The target is a Thoeris anti-defense 2-like domain-containing protein, or possibly one domain of it: MKFGLALKAMKEGKKVKLPEWEGYWIWDNEKESIFMHCKDGKVLDIRETQDVYFTFSNVAREDWEVLE

The starting design is a 94-residue minibinder: SNNLTPEQREKKNLKKMVRAAAAAVVSFVDGVDEDIIKEAKADFDKLVEAIPGLTKEQVVDKVEAILKKLARKGGANWSDLRFILRLFRAQLFQ

Co-folded model of the target and the binder:
Amino acid sequence: MKFGLALKAMKEGKKVKLPEWEGYWIWDNEKESIFMHCKDGKVLDIRETQDVYFTFSNVAREDWEVLE
Amino acid sequence: SNNLTPEQREKKNLKKMVRAAAAAVVSFVDGVDEDIIKEAKADFDKLVEAIPGLTKEQVVDKVEAILKKLARKGGANWSDLRFILRLFRAQLFQ
Repeated sequence: MKFGLALKAMKEGKKVKLPEWEGYWIWDNEKESIFMHCKDGKVLDIRETQDVYFTFSNVAREDWEVLE
Repeated sequence: SNNLTPEQREKKNLKKMVRAAAAAVVSFVDGVDEDIIKEAKADFDKLVEAIPGLTKEQVVDKVEAILKKLARKGGANWSDLRFILRLFRAQLFQ
């Protein structure tokens, strides 16, 4: 799915990922932001990432998946 | 050899950031007229060409205007485009 649909799913409380990831992204309603859950257990607020090209390159992907 | 000044490097990075934001915006466009998509891309291209004469805040204001126009034309939901704007602003002013 395109990221627009993935973001809607996250705002409904679902986890989303790209196929190659072991981690996932979730929405935090209070902070109104995406929290990135990395495979090493680290959790990062997407607003604090320092690499805009990687952030927006992921957003531009069209193969987002909702975790079951 | 041509070394970029700090200001020239900043403008080059700002152009790259606007182009990346434009590519990300296409991810929210679904089931809309191709002319709406082409117009948004042209608006971003015009913004990129104008960047040497703009401040960072002026660039953010122009990105916001492009996204609001896209939402008004039914290209995408404003709430989703607003989040892209928030990411762009957050990354730009770090």

The site is largely helical. Target residues Val52, Tyr53, Phe56 and Val59 form a hydrophobic patch, flanked by the stretch from Ile46 to Gln50 and by the N-terminal region from Lys2 to Lys11. Nearby strands contribute Trp27 and Glu32 through Ile34. The binder meets this surface with its first and fourth helices.

Every structure and binding effect here is predicted by computer, and none has been measured in a lab. Each step changes the parent, meaning the best design so far, and is compared with it.

Step 1 is S27W+Q94L. Binder Ser27, in helix 1, hydrogen-bonds to the backbone of target Val59 and touches Ala60, while the binder's terminal Gln94 bonds to the backbone of target Arg47 and Thr49. The pair is predicted to hurt binding badly. The variant cannot be placed reliably on the target, so no new contacts explain the result. Losing those hydrogen bonds may matter, but neither change can be singled out.

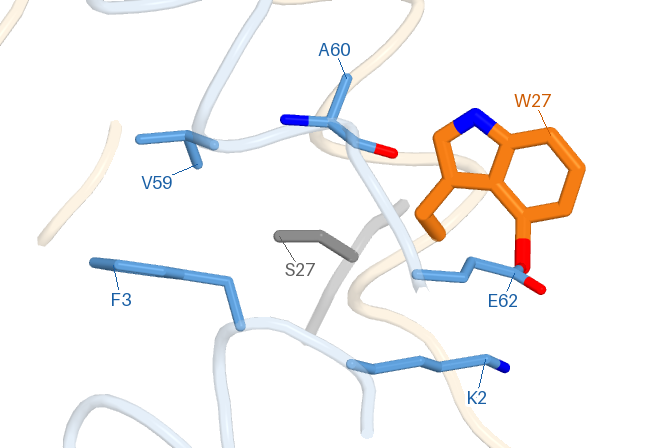
S27W, with the old side chain in gray, the new one in orange, and target residues including Phe3, Val59 and Ala60 in blue. These views use one predicted model apiece and draw its polar contacts as dashes; the text follows the consensus of the predictions, so the two can differ.

Step 2, L87Q+Q91L, is in helix 4. Binder Leu87 rests against target Ile46, Arg47 and Phe56, and binder Gln91 against target Val52. With both changes, binding would probably be compromised. The modelled complex is too uncertain to read, though a polar glutamine is plausibly a poor match for the greasy surface that Leu87 covers.

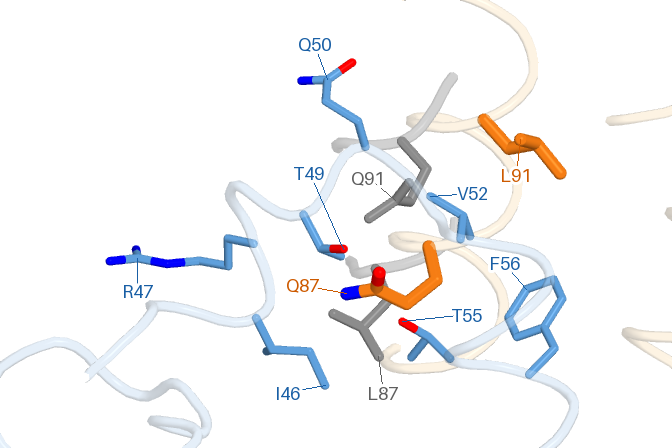
L87Q+Q91L with target Ile46, Arg47, Val52 and Phe56.

Step 3 is K16Y+D80F. Binder Lys16 lies along target Tyr53, and binder Asp80 touches target Leu7 and forms a salt bridge with Lys11. The pair likely makes a looser binder than the parent. No dependable arrangement emerges. Phenylalanine cannot keep the salt bridge, which is one possible cost.

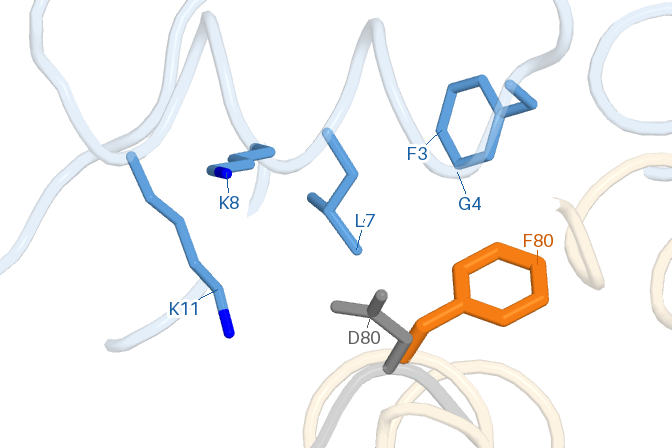
D80F near target Leu7, Lys8 and Lys11.

Step 4, I84L, changes a binder residue that contacts target Phe56. It is predicted to help binding greatly, and the variant becomes the parent. Leu84 still meets Phe56, while binder Leu87 and Gln91 gain contact with target Thr55, and binder Phe88 with target Val52. Leucine is the same size as isoleucine but branches farther from the backbone, which may let helix 4 settle more closely against the patch.

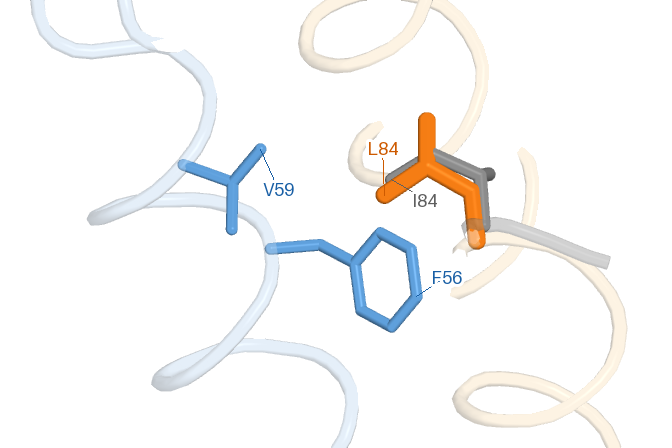
I84L beside target Phe56 and Val59.

Step 5 is M17D, where the binder's methionine leans on target Val52. Binding would probably be improved, and the change is carried forward. Asp17 keeps that contact and adds a hydrogen bond to the backbone of target Tyr53. Elsewhere, binder Leu92 reaches target Val52, and binder Asp80 leaves target Leu7. A short hydrogen-bond acceptor seems to secure this edge of the patch better than a flexible hydrophobic chain.

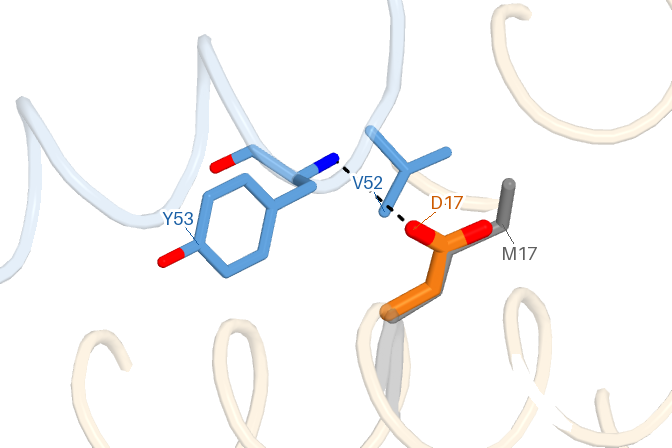
M17D beside target Val52 and Tyr53.

Step 6 is Q91A. In the current parent, binder Gln91 hydrogen-bonds to target Thr55 and to the backbone of Ile46 and Gln50, while nestling against Arg47, Val52 and Thr55. The change likely makes a much looser binder. Ala91 reaches only target Val52. Binder Ala90 and Leu92 also lose their contacts with target Arg47 and Val52, and binder Asp17 loses its hydrogen bond, suggesting that position 91 helps seat both helices.

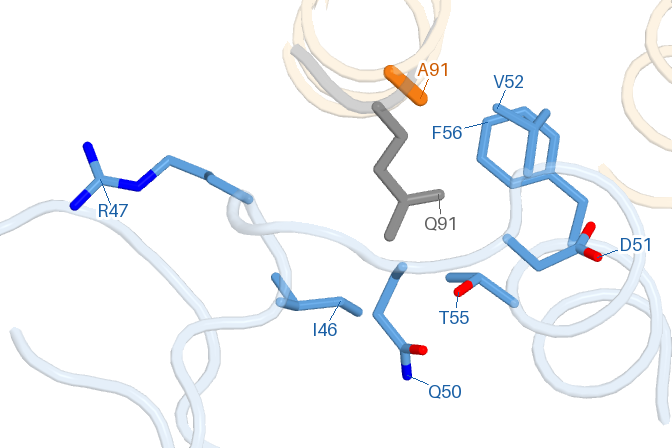
Q91A with target Ile46, Arg47, Val52 and Thr55.

Step 7, Q91L, replaces the same hydrogen-bonding glutamine with a hydrophobic residue. The computed effect on binding is neutral. Leu91 has no side-chain hydrogen bonds, but fits against target Arg47, Thr49, Val52 and Thr55, so filling the space well can apparently substitute for them. This also points to L87Q as the likelier liability in step 2, although the parent there is different.

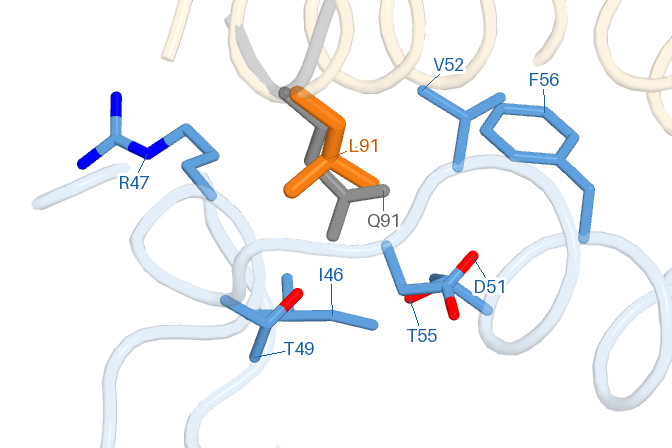
Q91L with target Arg47, Thr49, Val52 and Thr55.

Step 8 is A21F+A24G. Both binder alanines face target Phe56, and Ala24 also meets target Val59. Binding would probably be about the same. Phe21 stays on Phe56, Gly24 only grazes the target, and binder Asp30 gains a salt bridge with target Lys2. The changes may each be harmless, or they may offset one another.

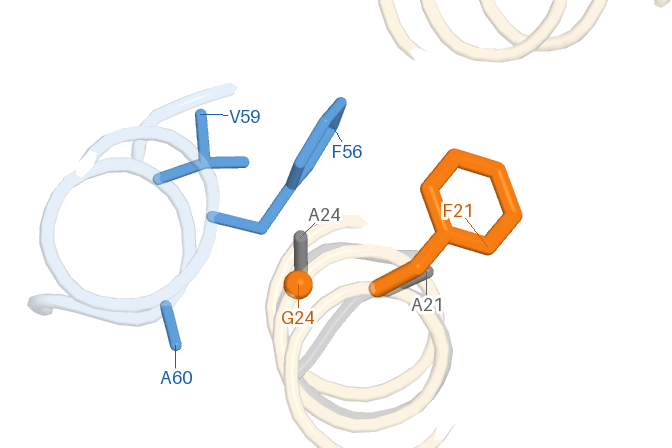
A21F+A24G facing target Phe56, Val59 and Ala60.

Step 9 is A21L+S27N. Binder Ala21 touches target Phe56, while binder Ser27 now just brushes target Lys2 through Gly4 and Val59. The variant is likely neither tighter nor looser than the parent. Leu21 keeps the Phe56 contact, and Asn27 touches target Ala60 and bonds to its backbone, but binder Leu92 leaves target Val52. An added hydrogen bond need not bring a net gain.

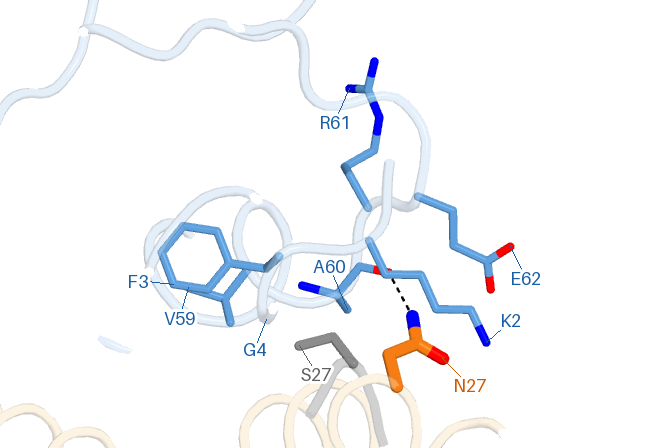
S27N near target Phe3, Val59 and Ala60.

Step 10 is A24I+L92Y. Binder Ala24 sits against target Phe56 and Val59, and binder Leu92 against target Val52. The pair is predicted to hurt binding severely. Ile24 extends its reach to target Ala60, but Tyr92 finds no lasting partner. Binder Asp17 loses its hold on target Val52 and Tyr53, and binder Arg86 its salt bridge with target Glu32, despite gains around target Lys2, Leu7 and Lys11. Extra bulk at either position could be shifting the binder.

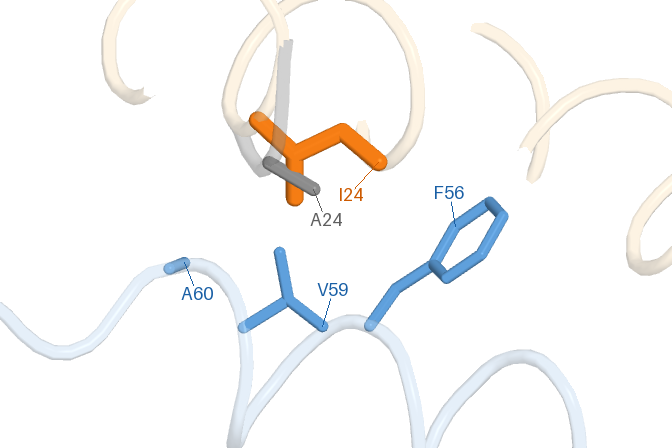
A24I facing target Phe56, Val59 and Ala60.

Step 11, D17N, removes the charge from the binder residue that touches target Val52 and bonds to the Tyr53 backbone. Binding would probably be essentially untouched. Asn17 makes the same contacts, so accepting a hydrogen bond appears to matter more here than carrying a negative charge.

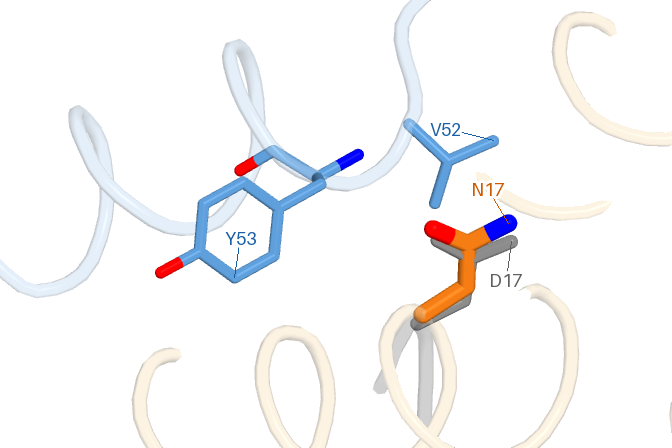
D17N beside target Val52 and Tyr53.

Step 12 is K16M, at the binder lysine lying along target Tyr53. It likely leaves the binder about as tight as the parent. Met16 rests on the same ring, suggesting that lysine contributes through its hydrocarbon stem, which methionine can mimic.

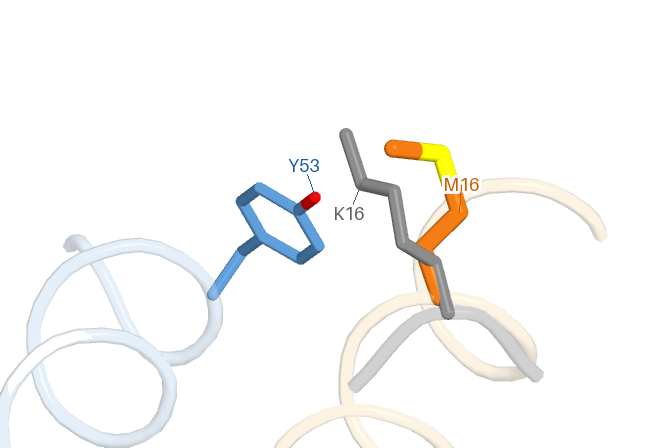
K16M alongside target Tyr53.

Step 13 is F83W. Binder Phe83 covers the target's strand residues Trp27, Ser33 and Ile34. The change is predicted to be neutral. Trp83 touches target Leu7, Trp27 and Ile34 and bonds to the backbone of Glu32, but binder Arg86 loses its salt bridge to that glutamate. The larger ring seems to fit, with gains and losses roughly cancelling.

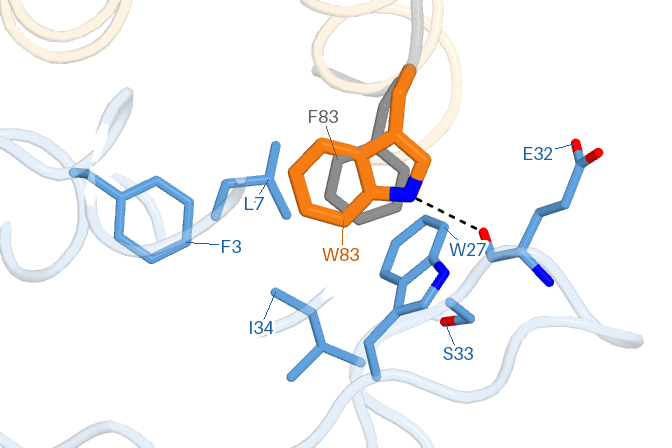
F83W with target Leu7, Trp27, Glu32 and Ile34.

Step 14, Q91S, shortens the binder glutamine that reaches target Ile46, Gln50 and Thr55, keeping it polar. Binding would probably be heavily compromised. Ser91 bonds to the backbone of target Thr49 and touches Val52, but binder Phe88 and Ala90 lose contact with target Phe56 and Arg47, and binder Asp17 loses its hydrogen bond. Like alanine, serine is probably too small for the space.

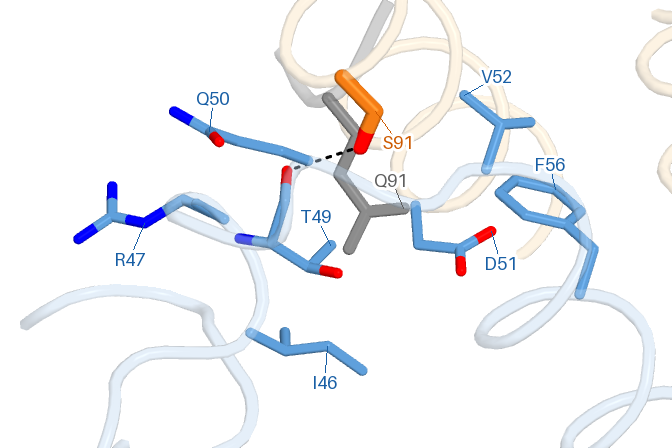
Q91S with target Arg47, Thr49 and Val52.

Step 15, Q91H, puts a ring where that glutamine meets target Arg47, Val52 and Thr55. This likely makes a far looser binder. His91 hydrogen-bonds to target Ile46 and Thr49 and still touches Val52 and Thr55. Yet it and binder Ala90 both lose target Arg47, and the bond from binder Asp17 disappears again. Since leucine is tolerated, shape looks more important than polarity, and a flat, rigid ring may sit awkwardly here.

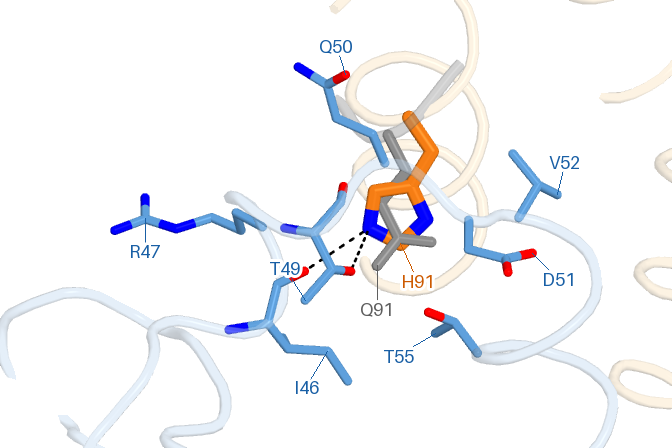
Q91H with target Ile46, Thr49, Val52 and Thr55.

Step 16 is A21V+F28A. Binder Ala21 touches target Phe56, and binder Phe28 spreads over target Phe3, Gly4, Leu7 and Val59. The pair is predicted to help binding, and both changes join the parent. Val21 stays on Phe56, while Ala28 makes only glancing contact. New backbone hydrogen bonds link binder Val26 to target Lys2 and binder Ser27 to target Phe3. Removing the ring may let the end of helix 1 approach the target, though neither change is tested alone.

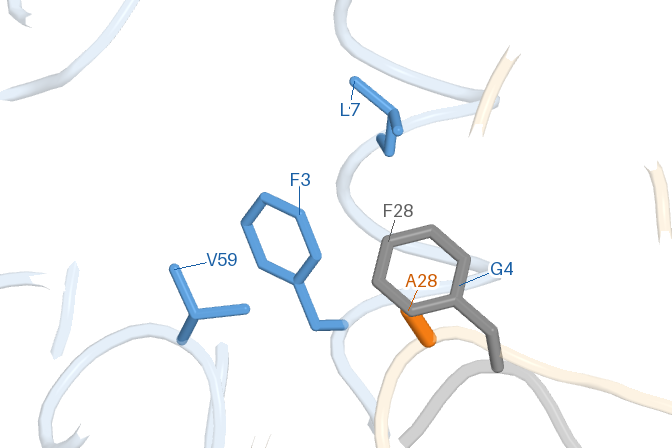
F28A near target Phe3, Gly4, Leu7 and Val59.

Step 17 is Q94R. Binder Gln94 now bonds to the backbone of target Arg47 and touches Glu48 and Gln50. Binding would probably be little changed. Arg94 keeps those neighbors and moves its backbone bond to target Glu48. No salt bridge appears, perhaps because a chain end is too mobile to hold one.

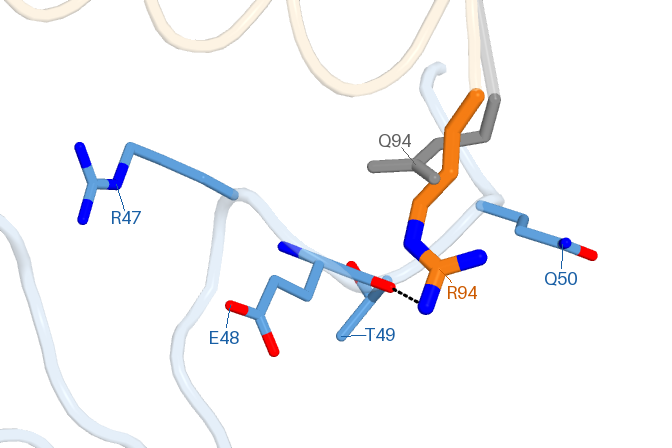
Q94R beside target Arg47, Glu48 and Gln50.

Step 18, A24L, changes the binder alanine facing target Phe56 and Val59. It likely makes a much looser binder than the parent. Leu24 touches the same residues, but binder Val26 and Ser27 lose their bonds to target Lys2 and Phe3, with the serine gaining one to target Ala60. The longer side chain seems to prop helix 1 away from the target's N-terminus.

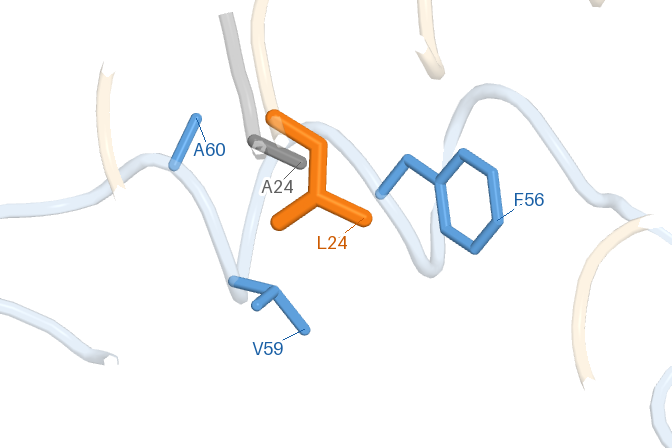
A24L facing target Phe56, Val59 and Ala60.

Step 19, A24V, places valine at that same contact with target Phe56 and Val59. The change is predicted to hurt binding, though less than leucine does. Val24 also reaches target Ala60, but binder Ala20 leaves target Phe56, and some hydrogen bonding to target Lys2 and Phe3 is lost. Even modest extra bulk appears to crowd this spot.

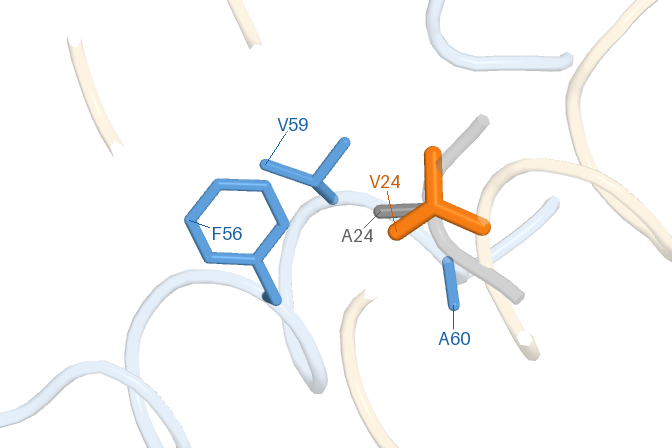
A24V facing target Phe56, Val59 and Ala60.

The best design overall comes from step 16 and carries M17D+A21V+F28A+I84L. It is predicted to bind far better than the start, and its interface is modelled with confidence.

Its sequence is: SNNLTPEQREKKNLKKDVRAVAAAVVSAVDGVDEDIIKEAKADFDKLVEAIPGLTKEQVVDKVEAILKKLARKGGANWSDLRFLLRLFRAQLFQ

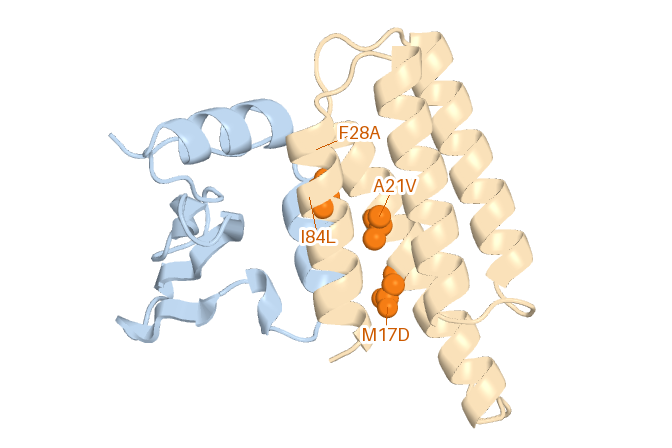
The whole final complex, with the target in pale blue, the binder in pale orange, and side chains that differ from the start as orange spheres.

The predictions favor two helices seated closely around target Phe56 and Val52. On binder helix 4, that means hydrophobic residues at 84, 87 and 88, with leucine strongly preferred to isoleucine at 84. Position 83 can cover the target's strands with phenylalanine or tryptophan. Position 91 does best with glutamine or leucine filling the space by target Val52 and Thr55.

On binder helix 1, they favor a short hydrogen-bond acceptor at 17, either aspartate or asparagine, and accept lysine or methionine at 16 against target Tyr53. Position 21 takes larger hydrophobic residues in the pairs tried, and valine there combines well with alanine at 28, where the neighboring backbone can then bond to the target's N-terminus. Position 24 is best kept small.

The changes to avoid, by these predictions, are anything bulkier than alanine at binder position 24, and alanine, serine or histidine at 91. A polar residue at 87 is also suspect, though it is seen only in a paired change. Across this site, a side chain's new contacts appear to count for little if they unseat the helix around it.